The target is a DUF1643 domain-containing protein from Eubacteriales.

Target sequence: MSMANTIETNSTVKTTAVFSKNRKDRYLLKAEWDSNKKSFAIIMTFPSSADELTLNQTTMLVSNEAIKNDFGSVSIVNVFSSINNEAPKIDKTNTSIVMRECENADTIIVAYGRNTSHEEEKRTF

Starting nanobody, with residues numbered sequentially along each chain: QVQLVESGGGLVQTGDSLRLSCAASGRNFRIILMGWFRQAPGKERELVAAISTSDGTTYYADFAKGRFTISRDNAKNMLYLRMSSLKPEDTAVYYCAALVLERTGGSKTIDWYWGQGTQVTVSS

Predicted complex (target, then binder):
Amino acid sequence: MSMANTIETNSTVKTTAVFSKNRKDRYLLKAEWDSNKKSFAIIMTFPSSADELTLNQTTMLVSNEAIKNDFGSVSIVNVFSSINNEAPKIDKTNTSIVMRECENADTIIVAYGRNTSHEEEKRTF
Amino acid sequence: QVQLVESGGGLVQTGDSLRLSCAASGRNFRIILMGWFRQAPGKERELVAAISTSDGTTYYADFAKGRFTISRDNAKNMLYLRMSSLKPEDTAVYYCAALVLERTGGSKTIDWYWGQGTQVTVSS
Repeated sequence: MSMANTIETNSTVKTTAVFSKNRKDRYLLKAEWDSNKKSFAIIMTFPSSADELTLNQTTMLVSNEAIKNDFGSVSIVNVFSSINNEAPKIDKTNTSIVMRECENADTIIVAYGRNTSHEEEKRTF
Repeated sequence: QVQLVESGGGLVQTGDSLRLSCAASGRNFRIILMGWFRQAPGKERELVAAISTSDGTTYYADFAKGRFTISRDNAKNMLYLRMSSLKPEDTAVYYCAALVLERTGGSKTIDWYWGQGTQVTVSS
């Protein structure tokens, strides 16, 4: 009786994180939930503390906006790869991964600082 | 493609101030971040300061904090570095750099672009 008025739905999200061996740099945080939909990349300044399992508020906001706009994946990359913005340097590995993710994305958003979550559409390339 | 042209270098004395300028030009590109880097003889190129193109957030190397100020004129794609209280250790070639997103033949590319550099020499 109670089961007749319910519906069960399921979802799978594949998350990927790419770190340096010492984990002081994060080069990529990616979530994919529908390979048949458009891909979305966002460029931020410094990586957050999030990883492929541990989300933070920024990661959730970006992912939810991508879902709302009918994207099937989001790639989060950064201008500088150092976690906690320690001694930022240009890292060739980071540049290569940023380039790859941006080349593969259907939409690229540039987002800097604390005000970027509500301005992402204004920075679309 | 983007071109970056620095100006404002020269020979100055310890304690002097100097302002560097960088003009960015070209078509079909978007600058994501601009910055100043420097390279002294025998040393690796190092970040001096960077500025976000979206909200003006700045980043400074420790040696630059309190002495150098980065700023940008977003409308003209001009980048500035005001350097004060200069020391002989600040002697280097200073490079303007930009992380640039370009669209070329339907493809999107992102990479760092560099000016040719401007020499700053600080005598004791």

Every structure and binding effect described here is a computational prediction, not a measurement.

## Design 1

Problem: Does the nanobody with Tyr59Phe and Arg103Gly outperform the starting sequence, our first baseline?

Solution: No, it is predicted to underperform. Phenylalanine lacks the hydroxyl of Tyr59, a CDR2 residue that hydrogen-bonds to target Thr45. Glycine removes the CDR3 arginine that lies against target Phe125. The variant cannot be placed reliably, so either loss is only a possible cause.

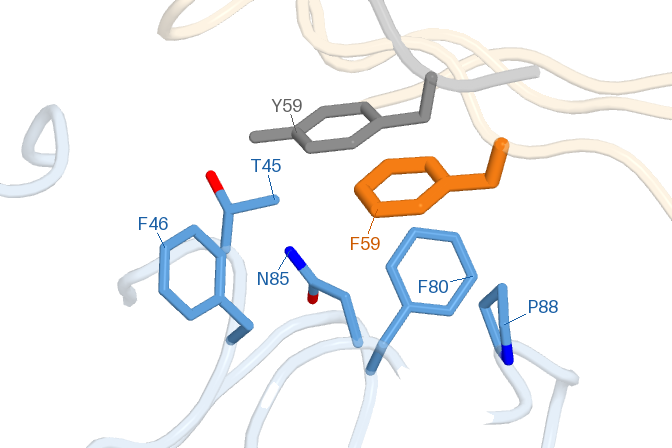
Tyr59Phe, with the old side chain gray, the new one orange, and target residues including Thr45 and Phe46 blue. Only one of the repeated predictions is pictured each time, with dashes for its possible hydrogen bonds; only those that persist from model to model count as bonds in the text.

## Design 2

Problem: Would dropping the Leu33Ser and Tyr59Gln variant mean missing a better binder?

Solution: No, predicted binding is about the same, and the baseline stays. In CDR1, Ser33 keeps target Val79 but loses Phe80. Gln59 gives up target Thr45, keeps Phe46 and reaches Phe80 and Asn85, which may compensate.

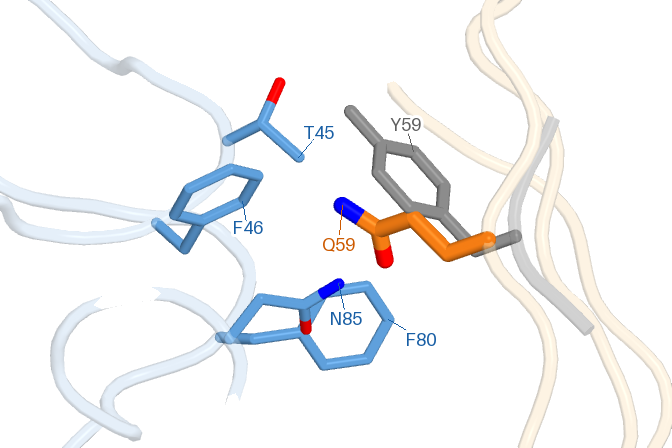
Tyr59Gln beside target Thr45, Phe46, Phe80 and Asn85.

## Design 3

Problem: Would Ile32Trp be a step backward?

Solution: Yes, predicted binding worsens greatly. Ile32 in CDR1 fits against target Val110 and Tyr112, with a backbone hydrogen bond to the latter. No dependable arrangement emerges for tryptophan, whose double ring is probably too large for this site.

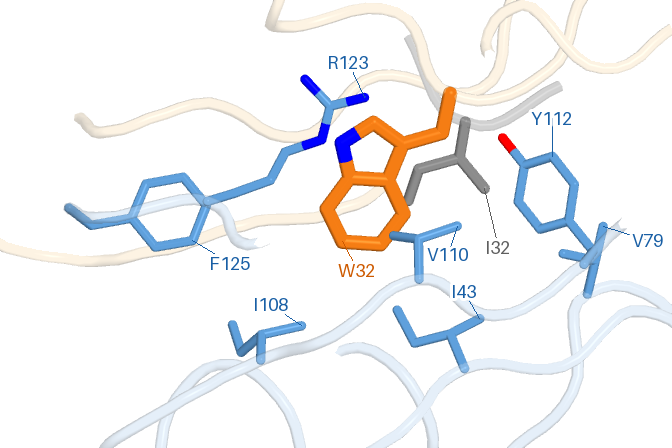
Ile32Trp among target Ile43, Val79, Val110 and Tyr112.

## Design 4

Problem: What is the impact of Ile32Val on binding strength?

Solution: Predicted strength increases, and this design becomes the baseline. Val32 keeps the contacts with target Val110 and Tyr112, including the backbone hydrogen bond, while binder Arg103 loses its bond to target Phe125. A smaller branched side chain may fit more comfortably, but the contacts do not explain the gain.

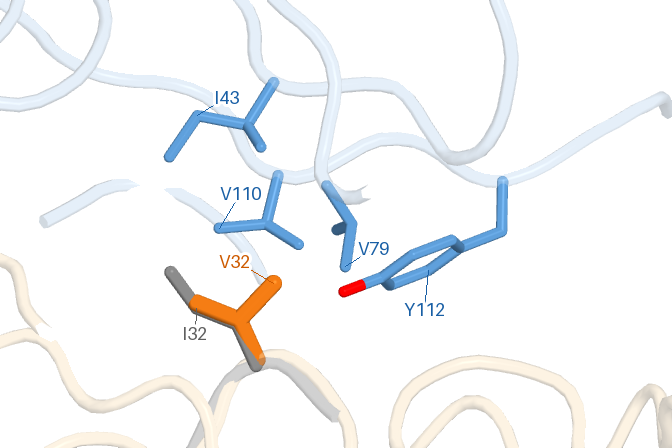
Ile32Val beside target Val110 and Tyr112.

## Design 5

Problem: If we make Tyr59His and Asp111Glu, do we lose affinity?

Solution: Yes, computed affinity falls. Tyr59 rests against target Thr45 and Phe46, whereas histidine reaches only Phe46. In CDR3, Glu111 loses the contact that aspartate makes with target Met99. The two effects cannot be separated here.

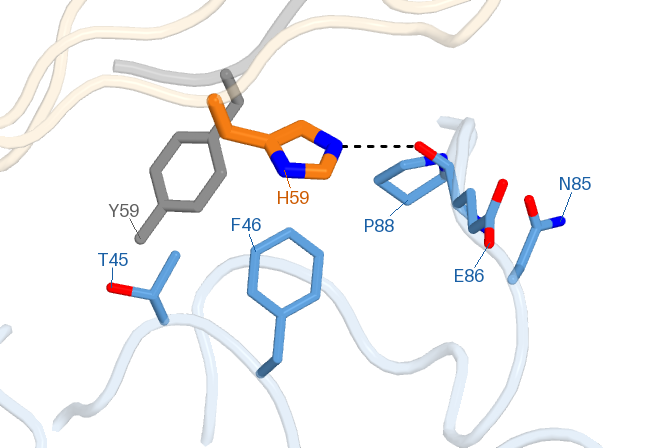
Tyr59His near target Thr45, Phe46 and Pro88.

## Design 6

Problem: Does Lys108Val outperform the baseline?

Solution: No, it is expected to bind less well. Lys108 in CDR3 hydrogen-bonds to the backbone of target Ala105 and lies along Ile108 and Phe125. Valine retains only target Ile108, and binder Leu101, Ile110 and Asp111 also lose contacts. Lysine's reach and polar tip may help seat the whole loop.

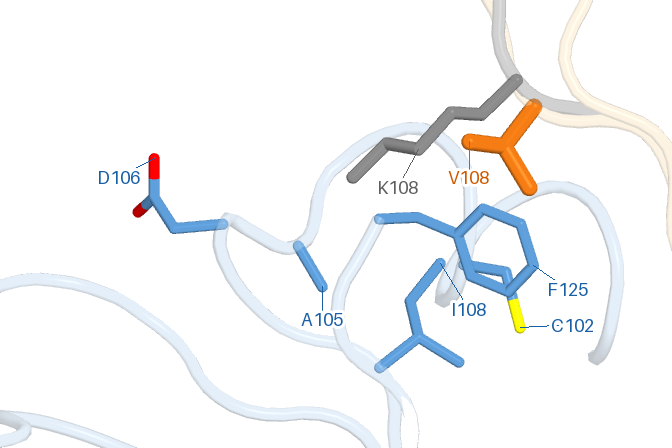
Lys108Val with target Ala105, Ile108 and Phe125.

## Design 7

Problem: If we set aside Tyr59Val with Arg103Lys, do we overlook a better binder?

Solution: No, modelled binding is on a par, so the baseline is unchanged. Val59 keeps target Phe46 and trades Thr45 for Phe80 and Pro88, while Lys103 still meets target Phe125. The new hydrophobic contacts may offset losses elsewhere, including that between binder Trp112 and target Phe80.

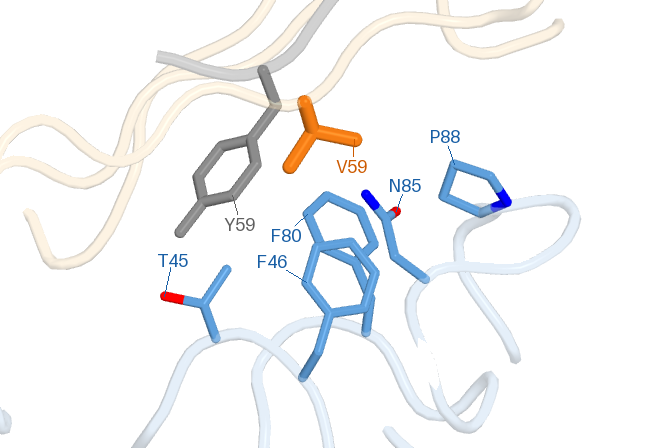
Tyr59Val among target Phe46, Phe80 and Pro88.

## Design 8

Problem: Would Ser52Val with Ser54Arg set this binder back?

Solution: Yes, predicted binding worsens. Both CDR2 serines touch target Tyr112. Val52 has no lasting partner, and Arg54 keeps the contact but brings positive charge close to target Arg123. Lost packing and repulsion could both contribute.

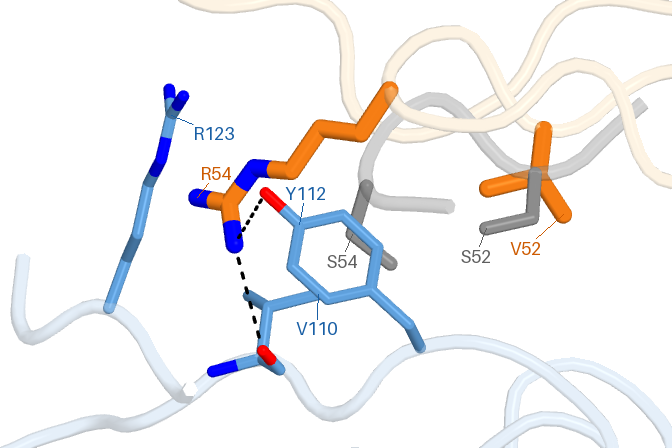
Ser52Val and Ser54Arg near target Val110, Tyr112 and Arg123.

## Design 9

Problem: How do Arg30Thr and Arg103Pro together affect binding strength?

Solution: Computed strength decreases. Arg30 in CDR1 hydrogen-bonds to the backbone of target Arg123 and Thr124 and leans on Arg123 and Phe125. Threonine keeps only the Phe125 contact, while Pro103 lets go of that same target residue. Long side chains seem better able to hold this end of the target.

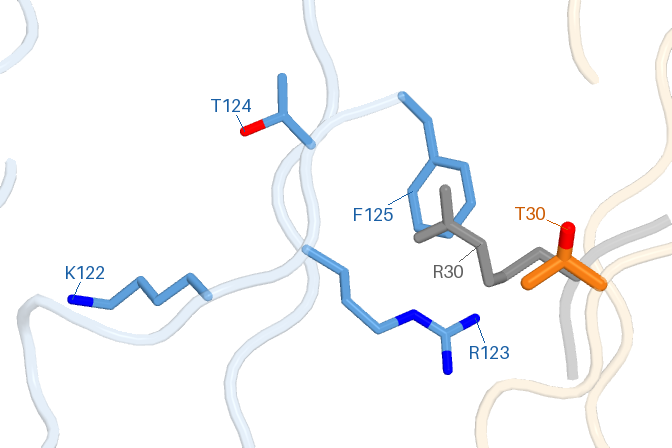
Arg30Thr beside target Arg123, Thr124 and Phe125.

## Design 10

Problem: Do Arg30Asn and Tyr59Arg cost us affinity?

Solution: Yes, predicted affinity falls sharply. Like threonine, Asn30 touches target Phe125 without making arginine's backbone hydrogen bonds. Arg59 keeps target Phe46 but loses Thr45, and binder Asp111 parts from target Met99. Loosening several patches at once may explain the size of the drop.

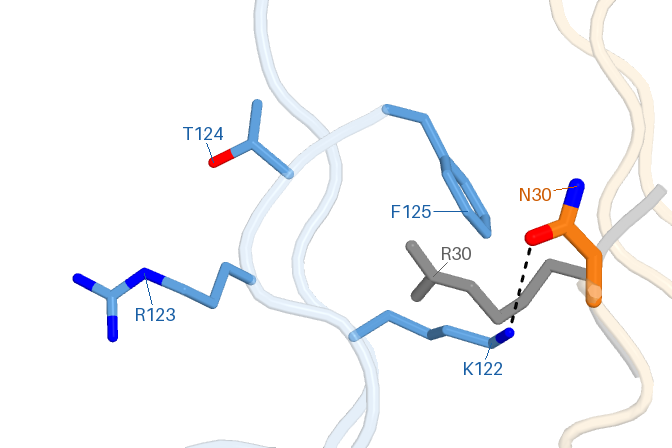
Arg30Asn with target Arg123, Thr124 and Phe125.

## Design 11

Problem: Does the Ile110Gly variant bind better than the baseline?

Solution: No, it is predicted to bind far worse. Ile110 in CDR3 covers Val98, Met99 and Cys102 on a target helix. Glycine has no side chain to offer them and makes the loop more flexible. The variant's placement is uncertain, but it probably lacks an important hydrophobic anchor.

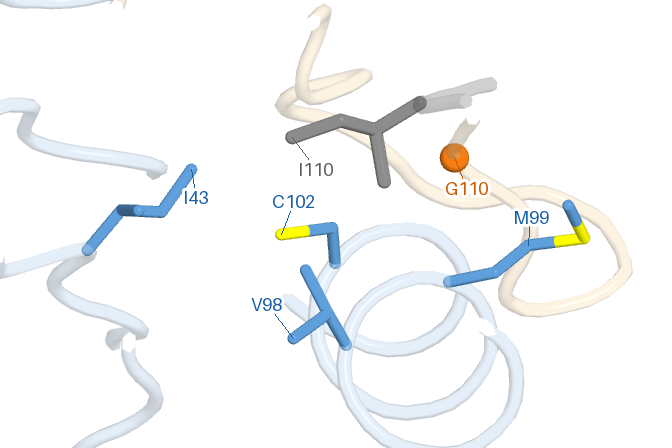
Ile110Gly, overlaid on the baseline's pose, with target Val98, Met99 and Cys102.

## Design 12

Problem: Would discarding Ser52Glu with Thr53Trp mean missing a better binder?

Solution: Yes, it is predicted to bind better and becomes the baseline. Glu52 preserves serine's contact with target Tyr112 and adds a hydrogen bond to Thr45, plausibly through its longer reach. Trp53 makes a backbone hydrogen bond with target Tyr112, where threonine has no stable partner. Either mutation or both could supply the gain.

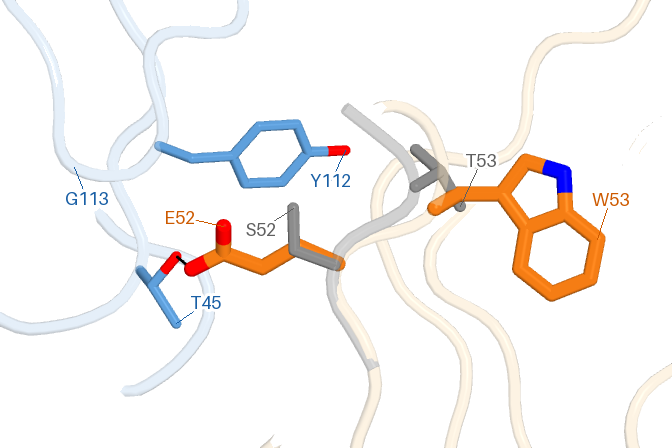
Ser52Glu and Thr53Trp beside target Thr45, Tyr112 and Gly113.

## Design 13

Problem: Would Asp55Glu with Asp111Glu be a step backward?

Solution: No, the prediction is more like standing still, and neither is carried forward. Glu55 in CDR2 keeps target Tyr112 and adds salt bridges to Arg114 and Arg123, while Glu111 this time retains target Met99. The bridges bring no evident benefit, perhaps because water competes for these charges.

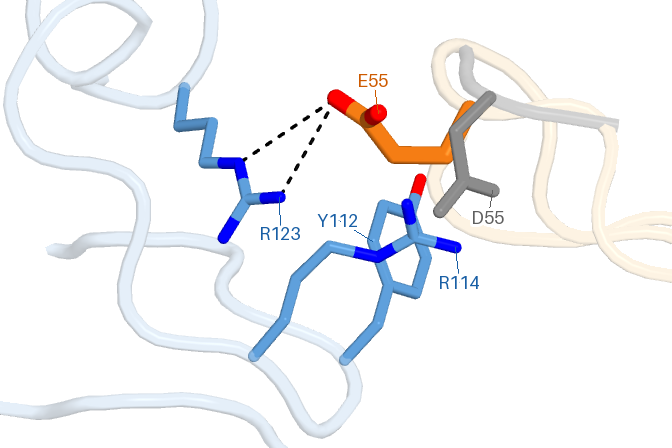
Asp55Glu with target Tyr112, Arg114 and Arg123.

## Design 14

Problem: What do Arg30Tyr and Leu101Lys do to binding strength?

Solution: Predicted strength decreases greatly. In the baseline, Arg30 hydrogen-bonds to the backbone of target Thr124, and Leu101 in CDR3 sits against target Ile108 and Phe125. Tyrosine may forfeit that bond, and lysine would put a charge in a hydrophobic patch. Without a trustworthy model of this complex, both explanations remain tentative.

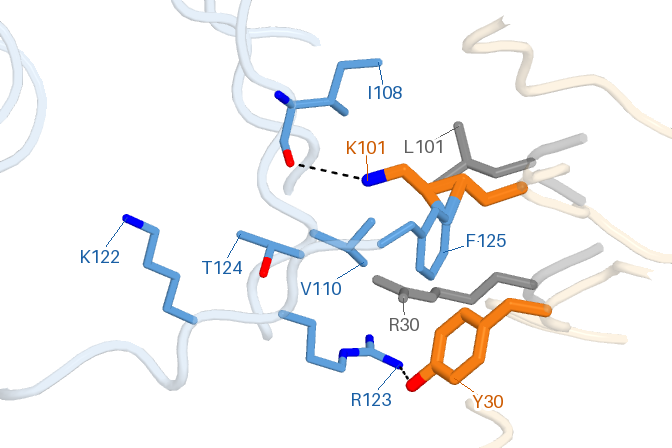
Arg30Tyr and Leu101Lys near target Ile108, Thr124 and Phe125.

## Design 15

Problem: If we make Ser54Glu and Leu99Phe, do we lose affinity?

Solution: No, we gain predicted affinity, and both mutations join the baseline. Ser54 only grazes target Tyr112 and Arg123, whereas Glu54 settles against both and makes a backbone hydrogen bond with Tyr112. In CDR3, Phe99 keeps target Val79 and extends to Val98. Negative charge near arginine and fuller hydrophobic packing may each help, even though binder Arg30 loses its bond to target Thr124.

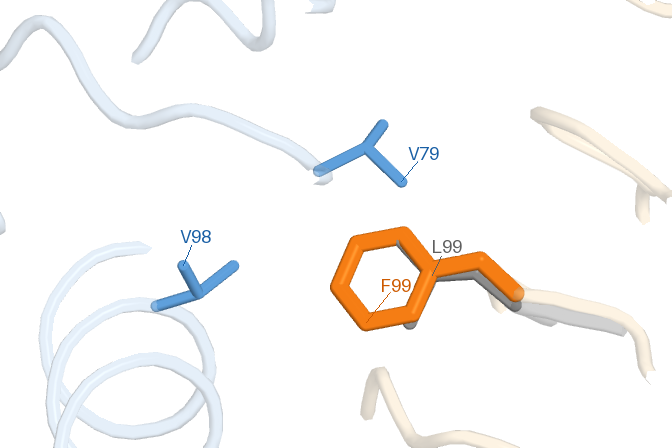
Leu99Phe beside target Val79 and Val98.

## Design 16

Problem: Does the nanobody with Trp112Tyr outperform the baseline?

Solution: No, it is predicted to underperform by a wide margin. Trp112 in CDR3 spans target Val79, Phe80 and Ile90. Tyrosine gains a hydrogen bond to the target's Val79 backbone and a contact with Thr95, but loses Phe80. Binder Arg30, Leu101 and Ile110 also shed contacts, suggesting that the larger ring supports the wider interface.

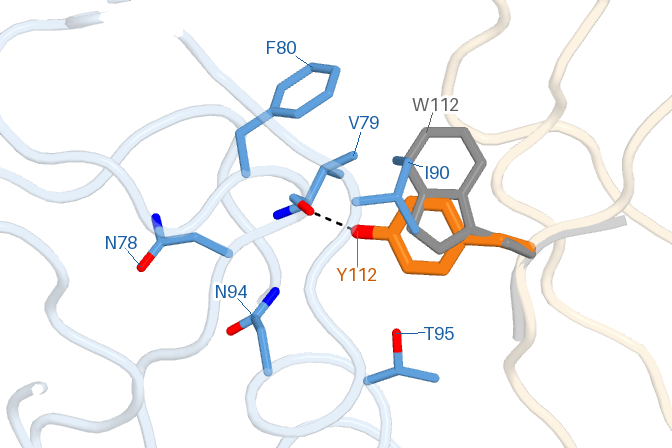
Trp112Tyr among target Val79, Phe80, Ile90 and Thr95.

## What this target wants

The best overall is design 15, which carries Ile32Val, Ser52Glu, Thr53Trp, Ser54Glu and Leu99Phe. It is predicted to bind far better than the starting nanobody, and its interface is modelled with confidence.

Final sequence: QVQLVESGGGLVQTGDSLRLSCAASGRNFRIVLMGWFRQAPGKERELVAAIEWEDGTTYYADFAKGRFTISRDNAKNMLYLRMSSLKPEDTAVYYCAAFVLERTGGSKTIDWYWGQGTQVTVSS

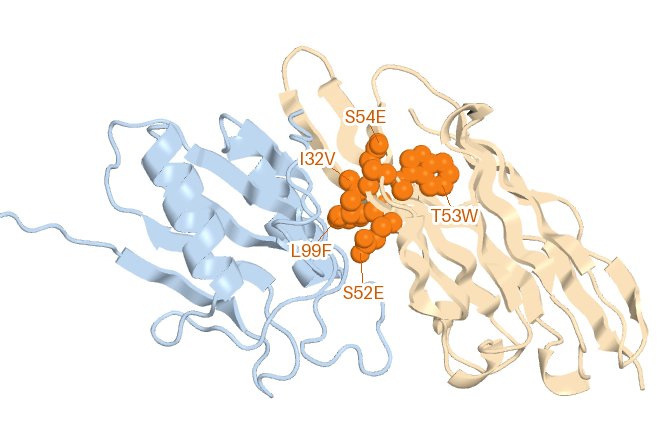
The final complex, with the target pale blue, the binder pale orange and side chains that differ from the start as orange spheres.

The predictions favor a hydrophobic CDR3: Ile110 against the target helix at Val98, Met99 and Cys102, Trp112 across target Val79, Phe80 and Ile90, Phe99 against target Val79 and Val98, and Leu101 against target Ile108 and Phe125. In CDR1, position 32 does best with a small branched side chain, valine.

Around this core, they favor long polar side chains. Binder Arg30 and Lys108 reach the target backbone, while Glu52, Trp53 and Glu54 together supply hydrogen bonds to target Thr45 and Tyr112. Those CDR2 residues and Phe99 all arrive in paired mutations, so their individual worth is unknown. Binder position 59 appears to tolerate glutamine or valine, also tested only in pairs.

The predictions argue most directly against bulk at binder position 32 and against shrinking Lys108, Ile110 or Trp112. Paired mutations also caution against replacing Arg30 or putting positive charge at position 54 or 101. An added hydrogen bond or salt bridge does not by itself ensure better predicted binding, particularly when hydrophobic packing is lost.